Scientist: The target is PurS, a subunit of phosphoribosylformylglycinamidine synthase from a Bacillota bacterium; the sequence may cover one domain.
Target: MKFQGKIKIKLRPSILDPHAHATMKVLQTQGYSNVESLLIGKFMEVVVEAPSLEEAENLIHLLCQEVLTNPIMEDYELEVREV
Starting antibody, VH then VL, each numbered straight through: VH: QVQLVQSGAEVKKPGASVKVSCKASGYTSTIYIIHWVRQAPGQGLEWMGWILTYLGLKNYAQKFQGRVTMTRDTSISTAYMELSRLRSDDTAVYYCARFAIKAAGRWVKVMAYWGQGTLVTVSS VL: DIQMTQSPSSLSASVGDRVTITCRASQSVSDFLNWYQQKPGKAPKLLIYAADNLQSGVPSRFSGSGSGTDFTLTISSLQPEDFATYYCQQDGALPYTFGQGTKVEIK

The two are predicted to dock like this:
């Protein structure tokens, strides 16, 4: 059976994001001083073969922690569905 | 009950290879990771790598890259670790360990279940 | 590689004593820190996972605390069966690494 994982990845709050910081500076320089915060993350979609939804979730969580993210620096959220 | 049973002790000469097996039982999932960890006499623990049994995906510690090969046979629930070009400082007890993907409703990756260990002695 | 440094390297204590072992990571491992007990001739046994979670079947006298770089294993009232070597281990970054171990001897 095939399953799709939708993965939202963002830096942990304690980690400075240079891209978000630089983008905020540009916004403020251009007069958008009412922008209070900016968060920039990654989105990944992965399709896996697995025998069940539960085993697909376990596999994709493993891939997130070991390959797709840096778990020390990044948080992720996962949604899995059969496709 | 989850159990990991390893193959017996081995004596090897420098330059040879050794292949240690780790048979898993009592599992409800067909998808799991087996870690390999070694411990030289009187020393601490050293992580060697892991293998995902379902797909055969692997990750080796850089120190062992090029000398270690991790494989599995899913039909008999057995993982293997082969170490080649053995040296005397490869003398150690070799452990397989499986981490729990979920514990108490949380997704975690801990080495909760360990094999009994396999002593590999490398001497001339 | 993330170095894990335990303190002390060894200690002697009496039954009933409170024992504290510390583990320091060379860079943050968040809460990806586990503690193991190992007795001579035996495989390691998981005690604590994710810094402060007690593994099933482990006595409640064991507890863990910390996050980031500084972690502590505490045995609230030392028992004769707690004679062992204790290891911390990070699983936040590859390669996974262990502390050098802390040997606990009962007086």
């Amino acid at each position: 059976m095939k399953f799709q994982g939708k993965i939202k990845i963002k830096l942990r709050p304690s980690i400075l994001d240079p891209h978000a910081h630089a983008t905020m500076k540009v916004l403020q320089t251009q007069g958008y001083s009412n922008v209070e915060s900016l968060l920039i993350g990654k989105f990944m979609e992965v399709v896996v073969e697995a025998p069940s939804l539960e085993e697909a979730e376990n596999l994709i969580h493993l891939l997130c922690q070991e390959v797709l993210t840096n778990p020390i620096m990044e948080d992720y959220e996962l949604e899995v569905r059969e496709v | 009950q989850v159990q990991l049973v390893q193959s017996g002790a081995e004596v090897k000469k420098p330059g040879a290879s050794v292949k240690v097996s780790c048979k898993a039982s009592g599992y409800t999932s067909t998808i799991y990771i087996i870690h390999w960890v070694r411990q030289a006499p009187g020393q601490g623990l050293e992580w060697m790598g892991w293998i995902l049994t379902y797909l055969g995906l692997k990750n080796y510690a850089q120190k062992f890259q090029g000398r270690v090969t991790m494989t599995r046979d899913t039909s008999i629930s057995t993982a293997y670790m082969e170490l080649s070009r053995l040296r005397s400082d490869d003398t150690a007890v070799y452990y397989c360990a499986r981490f729990a993907i979920k514990a108490a409703g949380r997704w975690v990756k801990v080495m909760a279940y360990w094999g009994q260990g396999t002593l590999v002695t490398v001497s001339s | 590689d993330i170095q894990m440094t335990q303190s002390p390297s060894s200690l002697s204590a009496s039954v009933g004593d409170r024992v504290t072992i510390t583990c320091r990571a060379s860079q943050s491992v968040s809460d990806f820190l586990n503690w193991y007990q190992q007795k001579p001739g035996k495989a390691p046994k998981l005690l604590i996972y994710a810094a402060d979670n007690l593994q099933s079947g482990v006595p409640s006298r064991f507890s863990g605390s910390g996050s980031g770089t500084d972690f502590t294993l505490t045995i609230s009232s030392l028992q004769p069966e707690d004679f062992a070597t204790y290891y911390c281990q990070q699983d936040g970054a590859l390669p996974y690494t262990f502390g050098q171990g802390t040997k606990v001897e009962i007086k």
Both the complexes and the verdicts on each change come from calculation, by scoring modelled interfaces, and no experiment stands behind them.

Scientist: The first round makes two replacements in the heavy chain: methionine in place of H:Ile33 in CDR-H1, and leucine in place of H:Lys109 in CDR-H3. What happens?

Colleague: Together they are predicted to destabilize the complex, so the template stays as it is. In the template, H:Ile33 rests against target Leu62, while H:Lys109 lies along target Gln65 and forms a salt bridge with target Glu66. The model can't place either new side chain with confidence. Leucine has no charge to offer Glu66, which probably hurts, but the pair was tested together, so the methionine may share the blame.

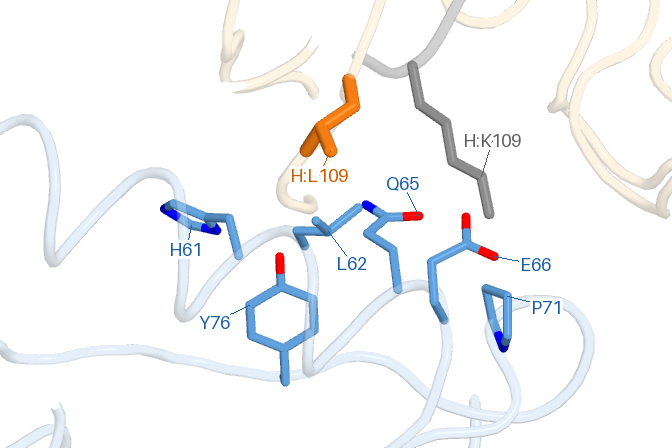
Leucine in place of H:Lys109 (old side chain gray, new one orange, target residues blue), with target His61, Leu62, Gln65, Glu66, Pro71 and Tyr76. Dashes in these pictures mark polar contacts in a single prediction; the description keeps to bonds found in a majority of the models.

Scientist: Next is a single replacement in CDR-H1, leucine in place of H:Ser29. Does it matter?

Colleague: Hardly: it is computed to be neutral, and the template keeps its serine. That serine hydrogen-bonds to target Glu55. Leucine gives up the bond and lies against target Glu54 and Glu55 instead, and H:Trp50 loses its hydrogen bond to target Glu66. My inference is that the added contact roughly pays for the lost polar ones, although a greasy side chain is no natural partner for two acids.

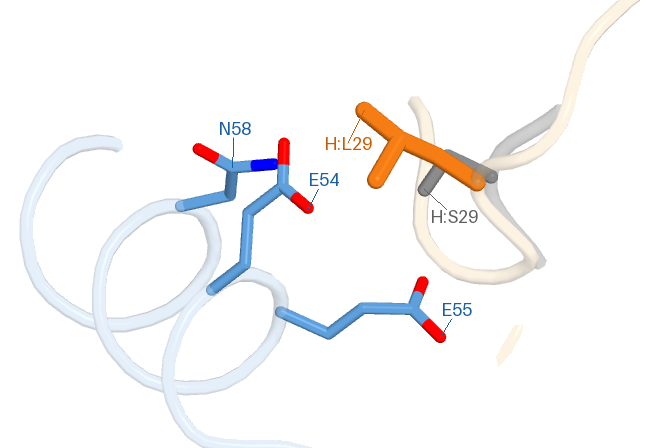
Leucine in place of H:Ser29, with target Glu54, Glu55 and Asn58.

Scientist: This round pairs leucine in place of H:Ile31, also in CDR-H1, with aspartate in place of L:Gly92 in CDR-L3. How does the pair do?

Colleague: It is computed to be unfavorable, and neither replacement is kept. H:Ile31 touches target Glu55 with its side chain and hydrogen-bonds to it through its backbone. L:Gly92 sits at the edge of target Pro71 and Ile72, with only slight contact. Neither new side chain settles into a trustworthy position. Aspartate brings charge to a nonpolar patch, which may be part of the trouble, but the round can't separate the two changes.

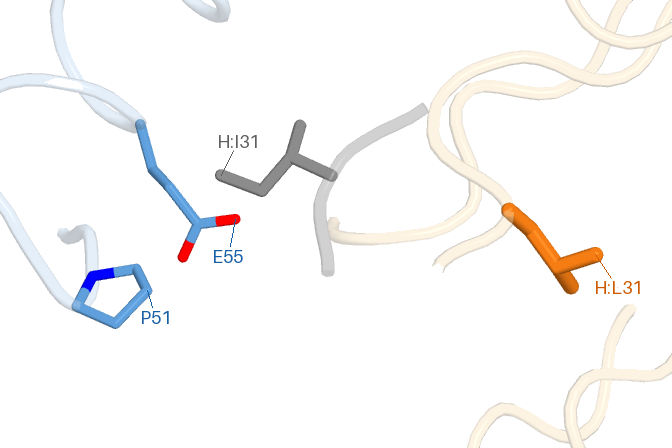
Leucine in place of H:Ile31, the variant laid onto the earlier design's pose, with target Pro51 and Glu55.

Scientist: Now tryptophan in place of H:Phe99 in CDR-H3, together with glutamate in place of L:Gly92. Better or worse?

Colleague: Worse; the pair is predicted to destabilize the complex, and the template is unchanged. H:Phe99 only grazes target Leu62, and L:Gly92 is still beside Pro71 and Ile72. Again the model is unsure where either replacement goes. Glutamate, like aspartate, would put a charge next to nonpolar residues, a plausible cost, but the bulkier tryptophan could equally be at fault.

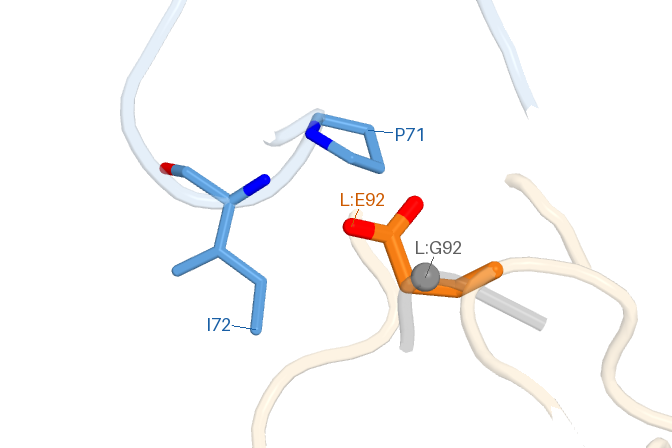
Glutamate in place of L:Gly92, with target Pro71 and Ile72.

Scientist: Back to CDR-H1, with phenylalanine in place of H:Ile31 as the only replacement. What does the larger ring do?

Colleague: Its net effect is computed to be about nil, so isoleucine stays. Phenylalanine still covers target Glu55 and now reaches target Leu59, while H:Trp50 gains contact with target Leu62. Against that, the backbone hydrogen bonds to Glu55 from positions 31 and 30 disappear, as does the one from H:Trp50 to Glu66. More nonpolar contact seems to be traded for fewer polar bonds.

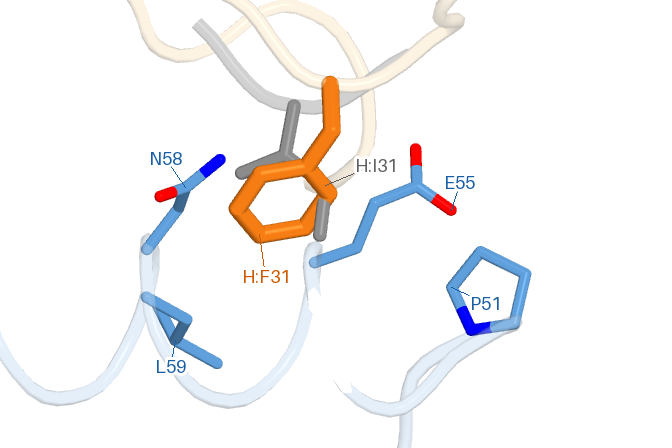
Phenylalanine in place of H:Ile31, with target Pro51, Glu55, Asn58 and Leu59.

Scientist: Two smaller changes come next: valine in place of H:Ile101 in CDR-H3, and alanine in place of L:Gly92. Do they pass?

Colleague: No, the combination is predicted to destabilize the complex, and the template carries on without it. H:Ile101 lies against target Asn58, a contact that can't be confirmed for the shorter valine. Alanine at L:92 isn't placed confidently either. Valine's smaller surface may cost some contact, though how much of the loss belongs to each change is unknown.

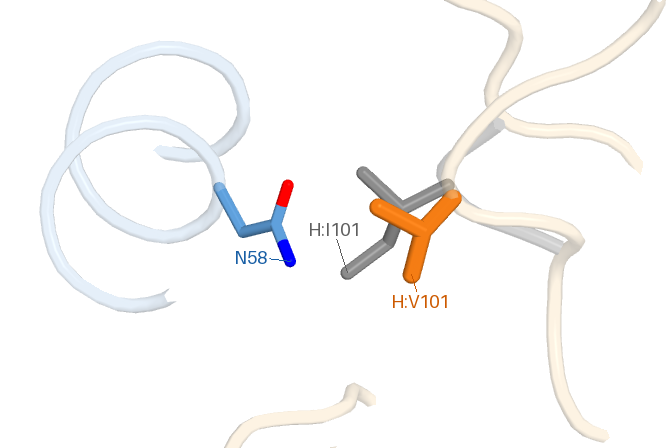
Valine in place of H:Ile101, with target Asn58.

Scientist: Staying in CDR-L3, this round puts arginine in place of L:Leu94. What does a positive charge do there?

Colleague: It is predicted to stabilize the complex, and arginine joins the template. L:Leu94 came near target Glu66 without making much of it. The arginine forms a salt bridge with that glutamate and also hydrogen-bonds to its backbone, and L:Ser30 now touches target Ile72. Opposite charges meeting is the likely reason, since leucine had nothing to offer an acid.

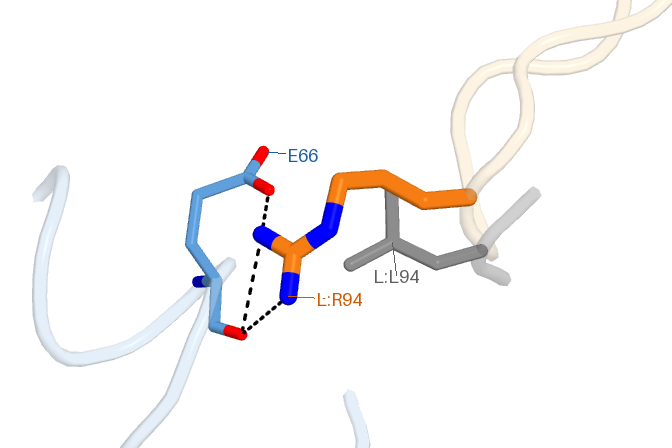
Arginine in place of L:Leu94, with target Glu66.

Scientist: With L:Arg94 in place, we move to CDR-L1: isoleucine in place of L:Val29. Any effect?

Colleague: None to speak of; it is computed to be neutral, and valine remains. Both side chains sit at the fringe of target Ile72 with very little contact. They are also alike in character, so a small difference in size probably has little to act on.

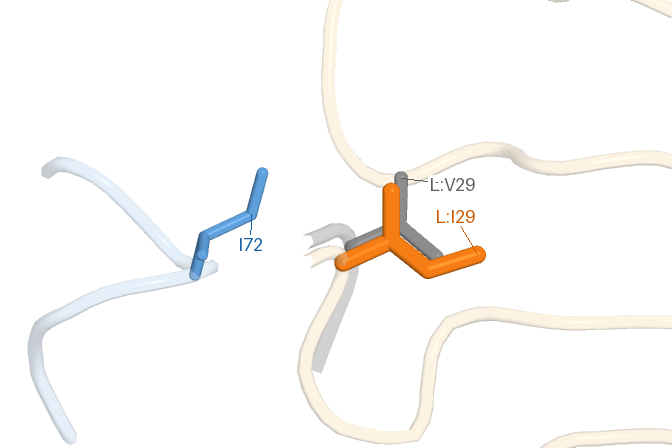
Isoleucine in place of L:Val29, with target Ile72.

Scientist: In the same loop, leucine replaces an aromatic residue, L:Phe32. Does losing the ring matter?

Colleague: The replacement is computed to be favorable, and L:Leu32 enters the template. Before and after, the side chain rests on target Pro71 and Ile72, so the listed contacts don't explain the gain. At most they suggest that this nonpolar patch needs a nonpolar partner but not an aromatic one.

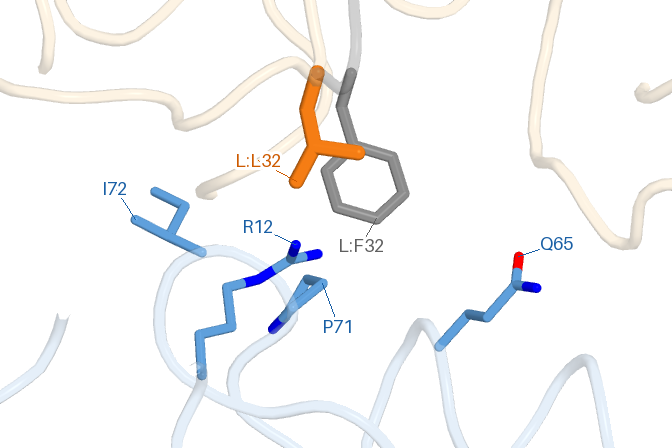
Leucine in place of L:Phe32, with target Arg12, Gln65, Pro71 and Ile72.

Scientist: On the updated template, isoleucine goes in place of H:Val108 in CDR-H3. What changes?

Colleague: Almost nothing: the complex is predicted to be about as stable as before, and valine stays. Each side chain makes only a glancing approach to target Gln65. One more carbon facing a polar residue probably has little to gain.

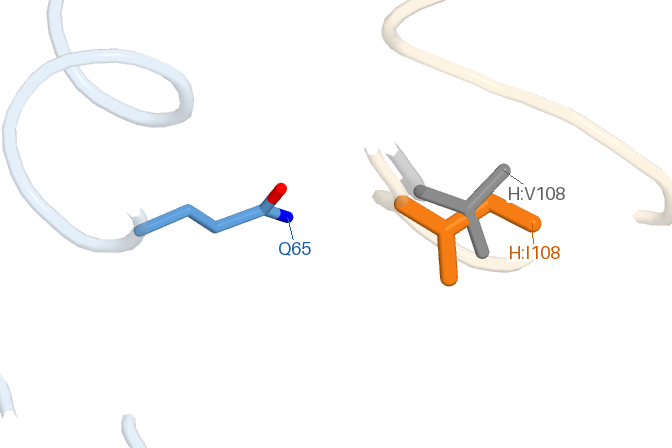
Isoleucine in place of H:Val108, with target Gln65.

Scientist: This round makes two replacements in CDR-H3, phenylalanine in place of H:Trp107 and aspartate in place of H:Ala112. What do they do together?

Colleague: The pair is predicted to stabilize the complex by a large margin, and both go into the template. H:Trp107 touched target Asn58 and His61, with a backbone hydrogen bond to target Gln65. Phenylalanine keeps that bond and the His61 contact, and adds target Tyr76. H:Ile101 now lies on His61 and Gln65. There are costs: H:Tyr54 loses a hydrogen bond to the backbone of target Glu49, and H:Arg106 comes close to target Arg12, a like charge. A smaller ring may let the loop settle better. Position 112 has no steady target contact either way, but its share of the gain can't be ruled out.

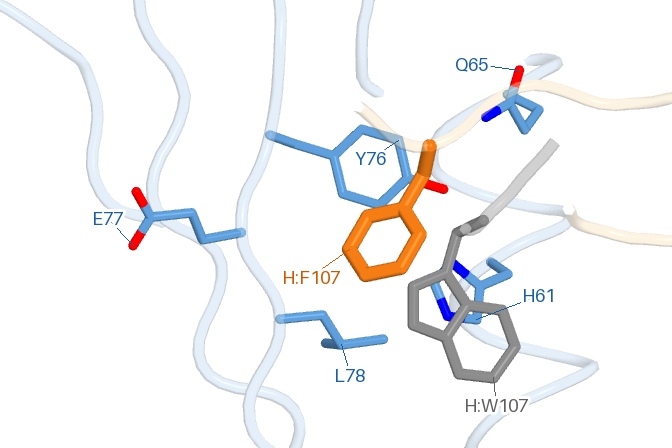
Phenylalanine in place of H:Trp107, the old binder laid onto the new pose, with target His61, Gln65, Tyr76, Glu77 and Leu78.

Scientist: Now an acid for an acid in CDR-L1, glutamate in place of L:Asp31. Is the charge all that counts?

Colleague: Apparently not, because the replacement is computed to be unfavorable and aspartate stays. Both residues form a salt bridge with target Arg12, so the contacts don't account for the loss. Glutamate's longer side chain may simply suit the site less well.

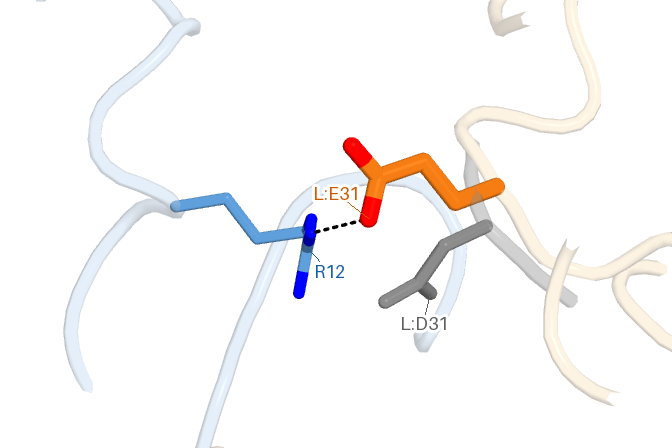
Glutamate in place of L:Asp31, with target Arg12.

Scientist: Next door, asparagine goes in place of L:Ser30. Does a larger polar side chain help?

Colleague: It is predicted to destabilize the complex, so serine is retained. That looks odd at first. Serine hydrogen-bonds to target Arg12 and touches Ile72; asparagine does both, adds a hydrogen bond to the backbone of Ile72, and L:Tyr96 gains contact with Glu66. Yet H:Arg106 loses its hydrogen bond to the backbone of target Glu74. That loss may contribute, but the contacts don't settle the matter.

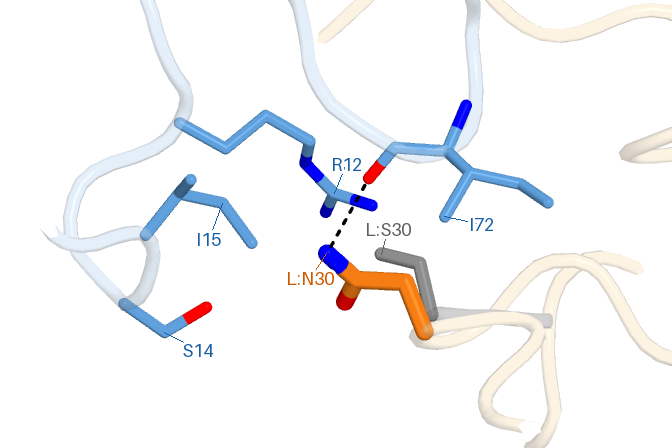
Asparagine in place of L:Ser30, with target Arg12, Ser14, Ile15 and Ile72.

Scientist: L:Gly92 comes up again, this time alone, with methionine in its place. Does a nonpolar side chain suit Pro71 and Ile72?

Colleague: It is computed to be strongly unfavorable, and glycine stays. Methionine matches the patch in polarity, yet the model finds no dependable position for it. With no partner replacement to blame, size is the likelier problem: there may be little room for a long side chain here.

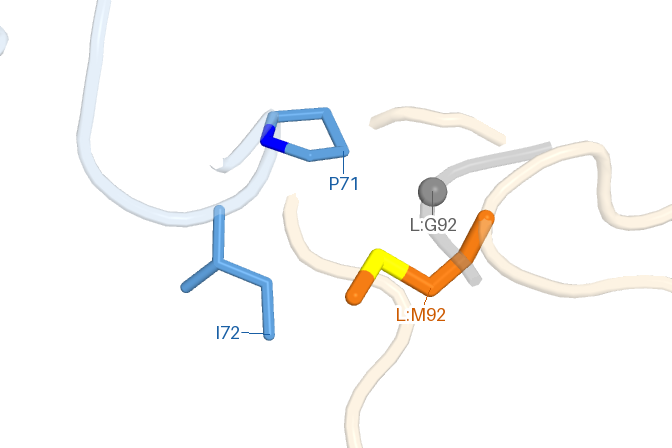
Methionine in place of L:Gly92, with target Pro71 and Ile72.

Scientist: What about alanine in place of L:Ser28, at the start of CDR-L1?

Colleague: The prediction barely moves, so serine is kept. Either residue is only marginally in touch with target Ile72. Removing a hydroxyl that makes no listed bond to the target would be expected to cost little.

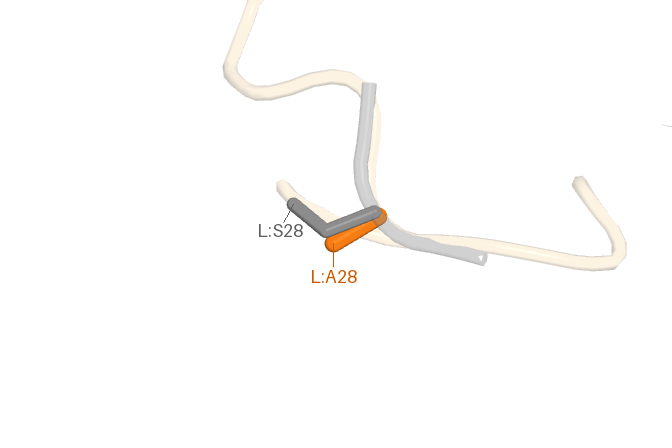
Alanine in place of L:Ser28, where no target residue is close enough to be drawn.

Scientist: And isoleucine in place of L:Leu32, the residue that came in for phenylalanine?

Colleague: That is predicted to destabilize the complex, and leucine holds its place. Isoleucine lies on the same Pro71 and Ile72, so the contacts again don't explain the difference. Since the two are equally nonpolar, the shape of the side chain may matter.

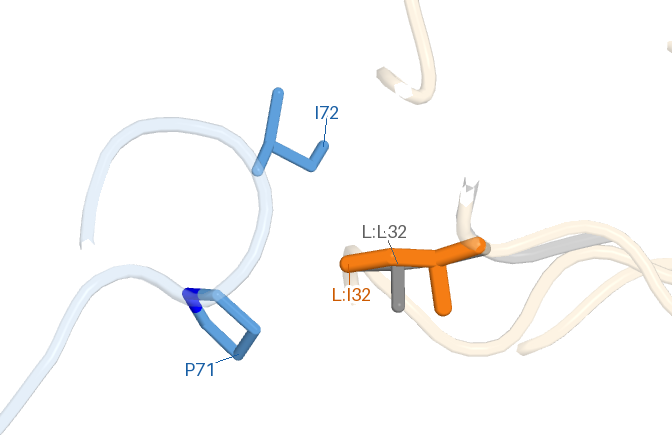
Isoleucine in place of L:Leu32, with target Pro71 and Ile72.

Scientist: So which design comes out on top?

Colleague: The template as it now stands, with L:Arg94, L:Leu32, H:Phe107 and H:Asp112. It is predicted to be far more stable in complex than the starting antibody, though the modelled interface earns only moderate confidence.
Best design, VH then VL: VH: QVQLVQSGAEVKKPGASVKVSCKASGYTSTIYIIHWVRQAPGQGLEWMGWILTYLGLKNYAQKFQGRVTMTRDTSISTAYMELSRLRSDDTAVYYCARFAIKAAGRFVKVMDYWGQGTLVTVSS VL: DIQMTQSPSSLSASVGDRVTITCRASQSVSDLLNWYQQKPGKAPKLLIYAADNLQSGVPSRFSGSGSGTDFTLTISSLQPEDFATYYCQQDGARPYTFGQGTKVEIK

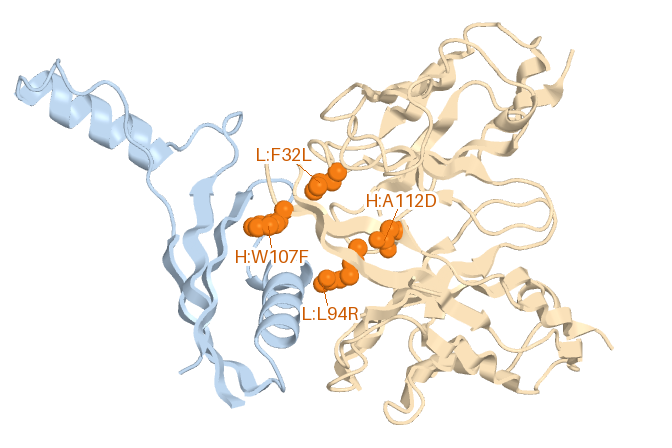
The whole final complex, with the target pale blue, the binder pale orange, and the side chains that differ from the start as orange spheres.

Scientist: What does this target want from a binder?

Colleague: The predictions favor positive charge facing Glu66: L:Arg94 earned its place alone, and H:Lys109 makes a salt bridge there too, although its only test was a paired one. Arg12 wants an acid, and aspartate at L:31 is favored over glutamate. Beside it, a small serine at L:30 does better than asparagine.

Pro71 and Ile72 favor leucine at L:32 over both phenylalanine and isoleucine. L:92 is best left as glycine: methionine alone is strongly unfavorable, and aspartate, glutamate and alanine all appeared in losing pairs.

Around His61, Gln65 and Tyr76, phenylalanine at H:107 looks promising, with the credit still shared with H:Asp112. Near Glu55, H:Ser29 and H:Ile31 tolerate a larger nonpolar residue, but with no predicted gain. The edge positions H:108, L:28 and L:29 offer little either way. What to avoid, then, is bulk at L:92 and giving up charge pairs, and an extra contact shouldn't be taken as proof of a better complex.